Nanobody substitutions against Mini-ribonuclease 3

The starting design is a 119-residue nanobody that sits against a mostly helical face of Mini-ribonuclease 3 from a Tissierellia bacterium, using all three CDR loops. Every structure and outcome here is computed, and nothing has been measured at the bench.

Target sequence: METSLIDFGDLNSYSPLQLAYLGDAYYELLVRSVLLSRTRASMDELNRLAVRSVRASTQAAAVLYLKEQLSEEEWDYVRWGRNAKSKSSARHTSLRDYRYATGFECLVGALYVLGRTERAKEIVRKVFDYLEEKHGE

Starting nanobody: QVQLVESGGGLVQPGGSLRLSCAASGSGLRIRAMGWYRQAPGEQRESVASMRSDGTANYADSVKGRFTISRDNAKNTVALQMNSLKPEDTAVYYCHAQVFESDTFTQYWGQGTQVTVSS

The two are predicted to dock like this:
Amino acid sequence: METSLIDFGDLNSYSPLQLAYLGDAYYELLVRSVLLSRTRASMDELNRLAVRSVRASTQAAAVLYLKEQLSEEEWDYVRWGRNAKSKSSARHTSLRDYRYATGFECLVGALYVLGRTERAKEIVRKVFDYLEEKHGE
Amino acid sequence: QVQLVESGGGLVQPGGSLRLSCAASGSGLRIRAMGWYRQAPGEQRESVASMRSDGTANYADSVKGRFTISRDNAKNTVALQMNSLKPEDTAVYYCHAQVFESDTFTQYWGQGTQVTVSS
């Protein structure tokens, strides 16, 4: 009998863009989970809050704000994804924001592959704390 | 440029033990992970054990409880203690290091050492 549906290989067998691919979905799942656990907003409001939290400019600003709270290894994943060769950036997003958002997603994807789910949740919590501070509530 | 120097392979009877060692040499190394892969004839190379710089270890299911990885970050060395060896552990064992350099991860491999478990 197989022991698991999902059996990741070594982290080093994945490209930073593959990790960002996975991190995009995982981060959004965590964002939506936090929103549902904290608010009884309408679906329209939940969708707006989720979009704001996951857009590239938000991810870029958040990861730069959190830099000093990341370990050296975690920042290496951000740099790895940031510097990944990409064909294009979104037209309404600066190249810097796009690159740092990719770096953030690479970090989140790496944490998932490494099984560090509690650390990923902690990082998402820090992002929400940053966003609440930035927006003044 | 990183060089990995391995030692410790050999022939051992079933139930026996071996200890593999590997040292990484080079200047300014930011080694984020070190570990061991193995490859039996006709098989794909597979991960056996790895340890990240924060001490987190991962093992293949087939070796859990029998193999122990250890790492000395200051000396850039990794060792694999292999106990309760079985014939199916027979393979060439490769030291592996993941180094962060020039904003990317580069993988380095040793030349491999033969482990043979046979009576």
């Amino acid at each position: 009998m197989e022991t698991s549906l999902i059996d990741f290989g070594d982290l080093n067998s994945y490209s930073p863009l593959q990790l960002a691919y996975l991190g995009d979905a995982y981060y959004e799942l965590l964002v939506r989970s936090v929103l549902l656990s904290r608010t009884r907003a309408s679906m329209d409001e939940l969708n707006r809050l989720a979009v704001r939290s996951v857009r590239a400019s938000t991810q870029a600003a958040a990861v730069l704000y959190l830099k000093e709270q990341l370990s050296e290894e975690e920042w290496d994943y951000v740099r790895w994804g940031r510097n990944a060769k990409s064909k294009s950036s979104a037209r309404h997003t600066s190249l810097r924001d796009y690159r740092y958002a990719t770096g953030f997603e690479c970090l989140v994807g790496a944490l998932y592959v490494l099984g560090r789910t509690e650390r990923a949740k902690e990082i998402v919590r820090k992002v929400f704390d940053y966003l609440e501070e930035k927006h003044g509530e | 440029q990183v060089q990995l120097v391995e030692s410790g392979g050999g022939l051992v009877q079933p139930g026996g033990s071996l200890r593999l060692s590997c040292a990484a040499s080079g200047s300014g190394l930011r080694i984020r992970a070190m570990g061991w892969y193995r490859q039996a004839p006709g098989e794909q190379r597979e991960s056996v054990a790895s340890m990240r710089s924060d001490g987190t270890a991962n093992y293949a299911d087939s070796v859990k409880g029998r193999f122990t990885i250890s790492r000395d970050n200051a000396k850039n060395t990794v060792a694999l203690q292999m106990n309760s060896l079985k014939p199916e552990d027979t393979a060439v064992y490769y030291c592996h290091a993941q180094v962060f350099e020039s904003d990317t991860f580069t993988q380095y491999w040793g030349q491999g050492t033969q482990v043979t478990v046979s009576s």

Numbering is sequential along each chain, not an antibody scheme. CDR1 and CDR2 bring arginines to the target's acidic Glu72, Glu73 and Asp76. CDR3 covers the target helix around Trp80 and also reaches Asn12. Each variant is made from, and compared with, the parent sequence, meaning the best design so far.

p.Ala33Leu + p.Gln98Phe, applied to this binder, yields a much tighter predicted complex. In CDR1, Ala33 has no lasting contact, whereas leucine reaches target Asp10 and Asn12. In CDR3, Gln98 meets only target Asn12, while phenylalanine adds Leu11 and Trp80. Better nonpolar packing probably helps, but the pose also shifts, and neither substitution is isolated. Both enter the parent sequence.

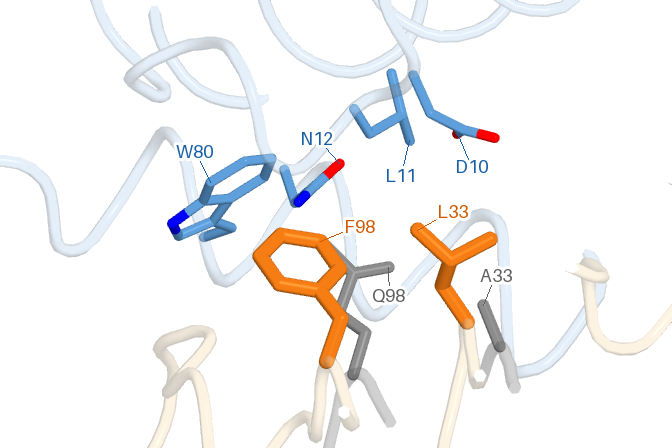
p.Gln98Phe + p.Ala33Leu, with old side chains gray, new ones orange, and target Asp10, Leu11, Asn12 and Trp80 blue. In every panel, a dashed line is a polar contact in that particular model; the text goes by what most predictions agree on, which may be fewer bonds.

Assuming the binder acquires p.His96Tyr + p.Asp103Trp, the complex is expected to be far less stable. In the parent's CDR3, His96 rests against target Asn12, and Asp103 forms salt bridges with target Arg79 and Arg82. Tryptophan cannot supply that charge, a plausible cost, but the variant has no reliable pose to inspect. It is dropped.

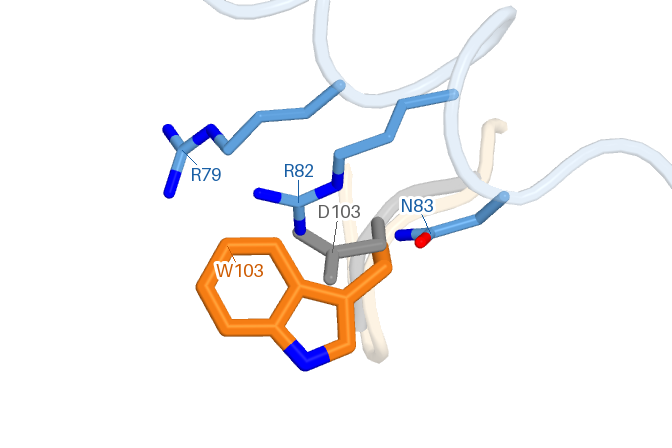
p.Asp103Trp beside target Arg79, Arg82 and Asn83.

With p.Phe100Tyr in place, predicted binding is much weaker than for the parent sequence. Phe100 in CDR3 lies against target Asp76, Arg79 and Trp80. Tyrosine gains a hydrogen bond to Arg79 but leaves Trp80, and binder Asp103 loses packing too. The hydroxyl seems to disturb a close fit, and Phe100 stays.

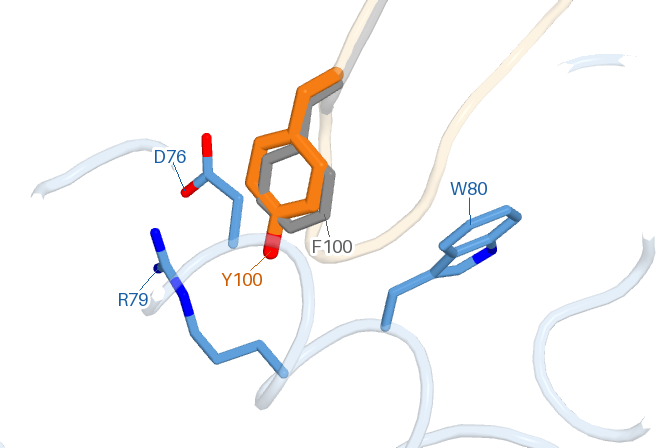
p.Phe100Tyr beside target Asp76, Arg79 and Trp80.

The modelled complex with the binder bearing p.Thr104Ser is likely no different in strength from the parent's. Thr104 in CDR3 only grazes target Trp80 and Asn83, and serine grazes Trp80, so the methyl group appears to matter little. The parent sequence is unchanged.

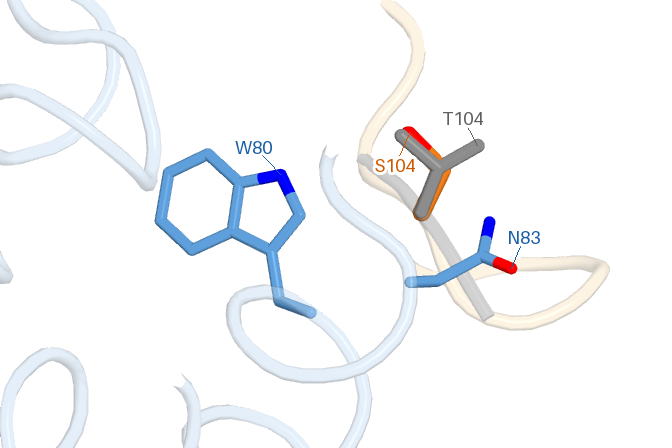
p.Thr104Ser beside target Trp80 and Asn83.

For p.Phe98Ile + p.Asp103Lys, the computed effect on binding is strongly unfavorable. Isoleucine removes the ring that meets target Leu11, Asn12 and Trp80, and lysine puts a positive charge where aspartate pairs with target Arg79 and Arg82. Either could be responsible, and no dependable pose emerges. Neither is kept.

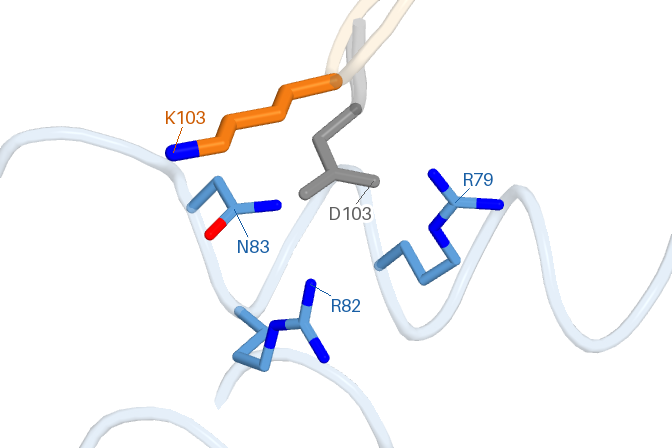
p.Asp103Lys beside target Arg79, Arg82 and Asn83.

On this prediction, p.Phe98Val would make binding weaker. Valine still touches target Asn12 but loses Leu11 and Trp80, which suggests that it offers too little nonpolar surface to span the site. Phe98 remains.

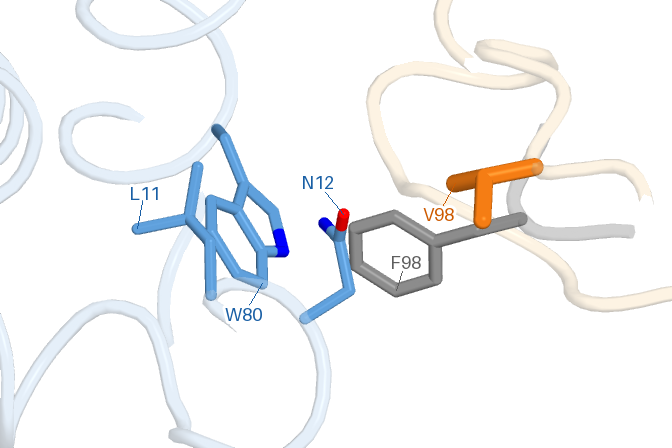
p.Phe98Val beside target Leu11, Asn12 and Trp80.

p.Arg30Thr + p.Phe105Val yields a binder predicted to hold the target far more loosely. Arg30 in CDR1 forms salt bridges with target Glu72 and Asp76, and Phe105 in CDR3 lies on target Tyr77 and Trp80. The variant gives up both a charge and an aromatic ring, but its placement is too uncertain to show which loss matters. It is set aside.

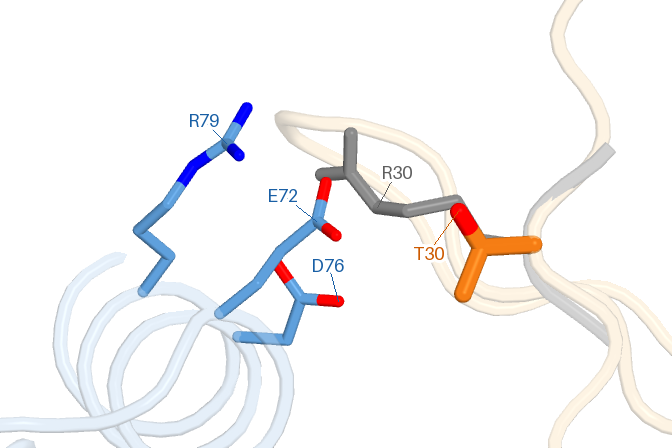
p.Arg30Thr laid onto the parent's pose, beside target Glu72, Asp76 and Arg79.

If the binder acquires p.Arg32His, the complex is predicted to be more stable. Arg32 in CDR1 forms salt bridges with target Glu73 and Asp76. Histidine instead nestles against both and against Tyr77, with a hydrogen bond to Asp76, while binder Arg52 moves its salt bridge from target Asp10 to Glu73. A compact polar ring may fit here better than a long charged chain. This variant becomes the parent sequence.

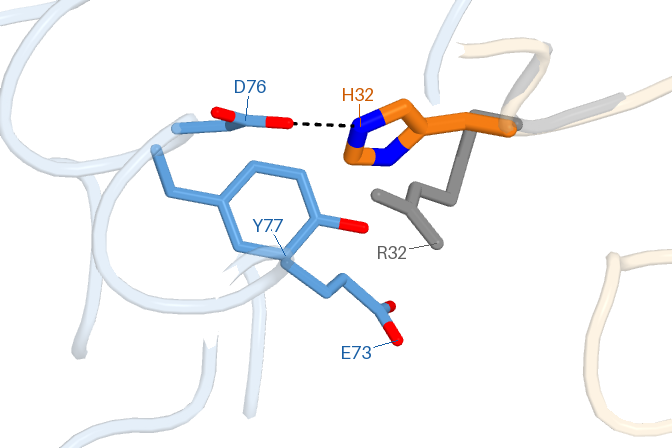
p.Arg32His beside target Glu73, Asp76 and Tyr77.

With p.Phe98Leu + p.Phe105Ile in place, modelled binding is much weaker. Both parent rings touch target Trp80, with Phe98 also reaching Leu11 and Asn12, and Phe105 reaching Tyr77. The replacements are still hydrophobic, so size or flat shape probably matters at one or both positions, though there is no trustworthy pose to confirm it. Both phenylalanines stay.

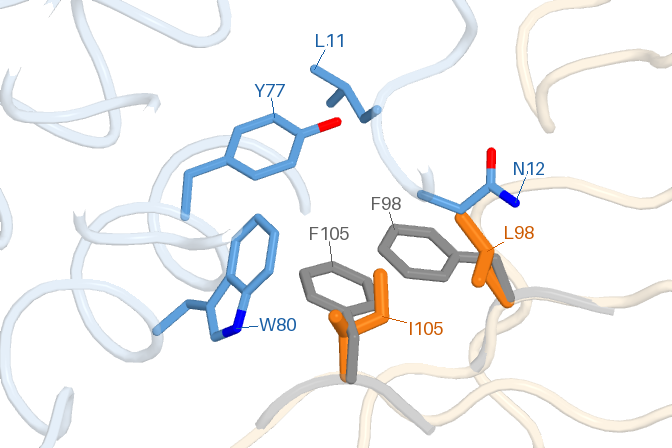
p.Phe98Leu + p.Phe105Ile laid onto the parent's pose, beside target Leu11, Asn12, Tyr77 and Trp80.

The computed complex with the binder bearing p.Asp54Ser + p.His96Thr is likely looser than the parent's. Asp54 in CDR2 forms a salt bridge with target Arg116, which serine merely brushes. His96 touches and hydrogen-bonds to target Asn12, while threonine makes no persistent contact. Binder Leu33, Tyr37 and Ser50 also lose contacts with target Asp10 or Asn12. The cost cannot be assigned to either substitution, and neither is carried forward.

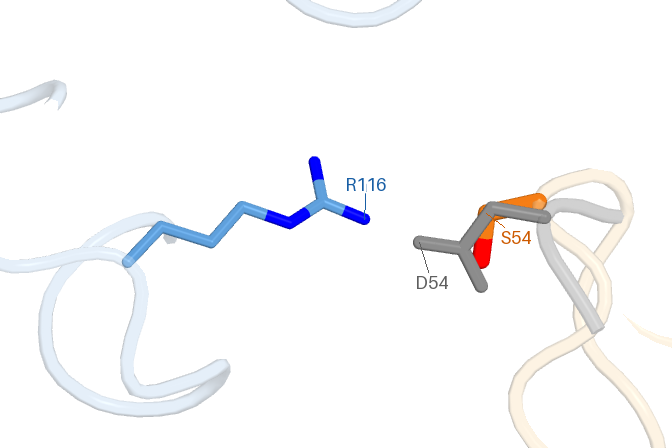
p.Asp54Ser beside target Arg116.

For p.Leu33Ile + p.Phe105Ser, the predicted effect on binding is strongly unfavorable. Isoleucine keeps leucine's contact with target Asp10 and adds Asn12. Serine touches and hydrogen-bonds to target Trp80 but no longer covers Tyr77, and binder Arg52 loses its bridge to target Glu73. The missing ring is a plausible cause, although the isoleucine may contribute. The parent sequence stands.

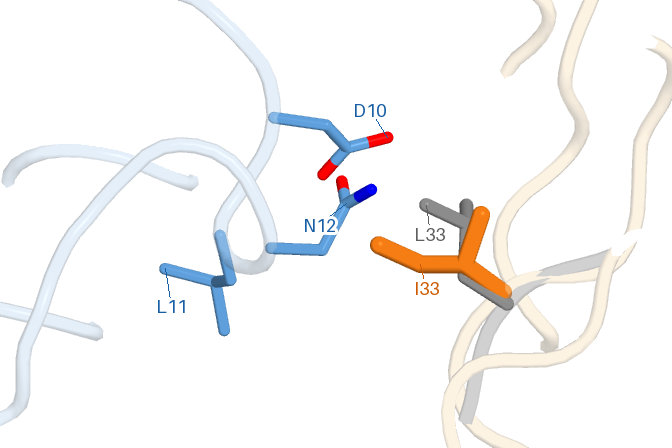
p.Leu33Ile beside target Asp10, Leu11 and Asn12.

On this prediction, p.Phe98Asn would weaken binding. Asparagine keeps the contact with target Asn12 and adds a hydrogen bond to it, but gives up Leu11 and Trp80. The polar gain apparently does not repay the lost packing, and the substitution is dropped.

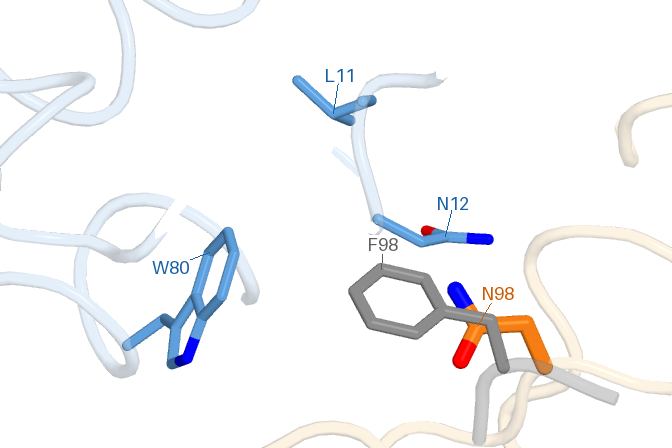
p.Phe98Asn beside target Leu11, Asn12 and Trp80.

p.Ser50His + p.Phe105His yields a binder predicted to be about equivalent to the parent sequence. In CDR2, the hydrogen bond from Ser50 to target Asp10 disappears and histidine finds no stable partner, though binder Arg52 gains a salt bridge to Asp10. His105 lies on target Tyr77 and Trp80 as phenylalanine does, suggesting that another flat ring can serve there. Neither substitution is adopted.

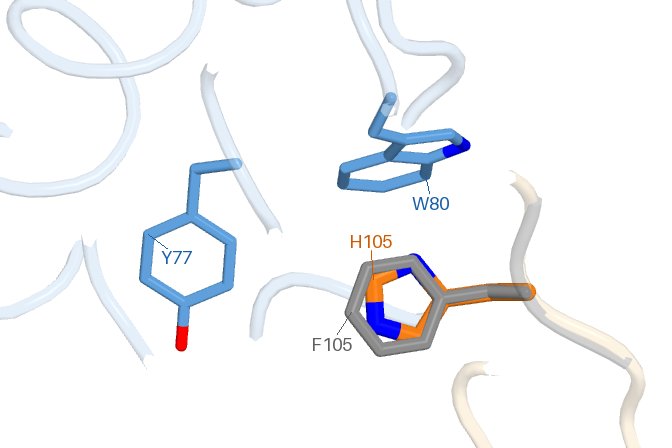
p.Phe105His beside target Tyr77 and Trp80.

Assuming the binder acquires p.Phe98His, the complex is expected to be less stable. Like asparagine, histidine hydrogen-bonds to target Asn12 and loses Leu11 and Trp80. A ring alone therefore seems insufficient at position 98, which appears to need one that is large and nonpolar. Phe98 is retained.

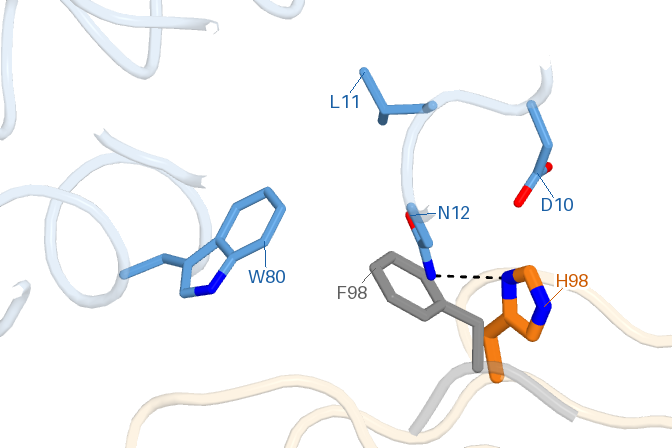
p.Phe98His beside target Asp10, Leu11, Asn12 and Trp80.

With p.Asn58Lys + p.Gln107Asn in place, predicted binding is stronger than for the parent sequence. In CDR2, Asn58 hydrogen-bonds to target Asp10, whereas lysine reaches the backbone of target Gly9. In CDR3, the shorter Asn107 keeps glutamine's hydrogen bond to the backbone of target Asn12 but sheds its other contacts with that residue. Binder Arg52 gains a salt bridge to target Asp10, while binder Ser50 and His96 lose hydrogen bonds. Extra positive charge near this acidic target loop may help, but the contacts do not clearly explain the gain. Both substitutions enter the parent sequence.

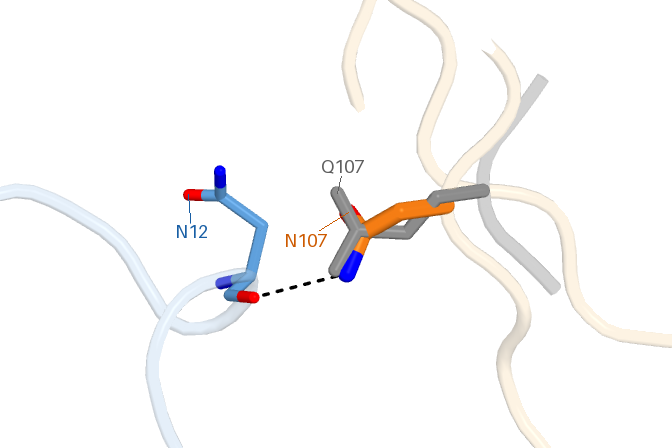
p.Gln107Asn beside target Asn12.

The modelled complex with the binder bearing p.Leu33Ile + p.Phe105Tyr is likely looser than the parent's. Both new side chains keep their predecessors' target partners: Asp10 and Asn12 for position 33, Tyr77 and Trp80 for position 105. Elsewhere, binder His32 lets go of target Asp76, and binder Arg52 loses its bridge to target Glu73. The cost may thus be indirect, and could stem from either substitution. The variant is not kept.

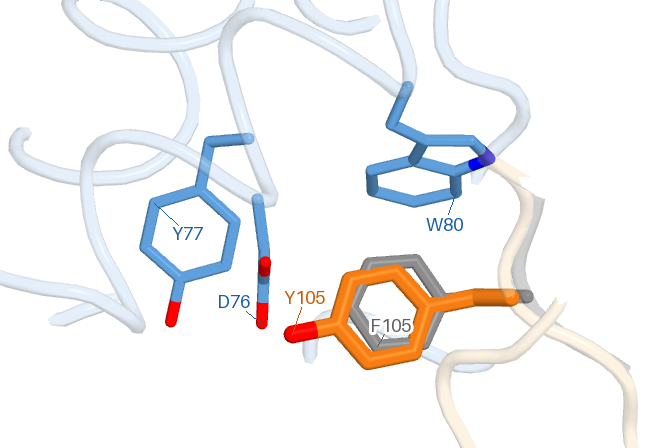
p.Phe105Tyr beside target Asp76, Tyr77 and Trp80.

The best design overall carries p.Arg32His + p.Ala33Leu + p.Asn58Lys + p.Gln98Phe + p.Gln107Asn. It is predicted to bind far better than the starting nanobody, and its interface is modelled with confidence.

Final nanobody: QVQLVESGGGLVQPGGSLRLSCAASGSGLRIHLMGWYRQAPGEQRESVASMRSDGTAKYADSVKGRFTISRDNAKNTVALQMNSLKPEDTAVYYCHAFVFESDTFTNYWGQGTQVTVSS

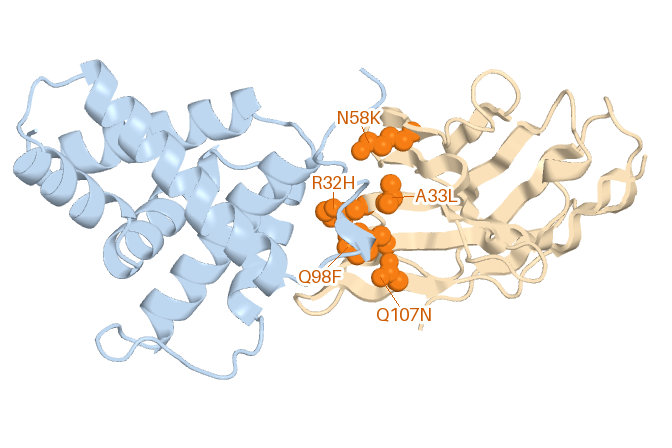
The whole final complex, with the target pale blue, the binder pale orange, and side chains that differ from the start as orange spheres.

The predictions favor a binder that surrounds target Trp80 with rings from CDR3. Phenylalanine is preferred at position 98, where it also reaches target Leu11, and at position 100. Position 105 appears to suit a flat ring across target Tyr77 and Trp80, with histidine tolerated in one paired variant.

Around that core, the predictions favor histidine over arginine at position 32. The best design also matches charges, with binder Arg30 and Arg52 facing the target's acids, Asp103 facing target Arg79 and Arg82, and Asp54 facing target Arg116, though none of these was changed alone. Binder Leu33, Lys58 and Asn107 meet the target stretch from Gly9 to Asn12, each supported only as part of a pair.

The changes to avoid, on these predictions, are a smaller or polar side chain at binder position 98 and an added hydroxyl at 100, even when they bring a new hydrogen bond. Paired variants also argue against removing the charges at 30, 54 and 103, or the ring at 105.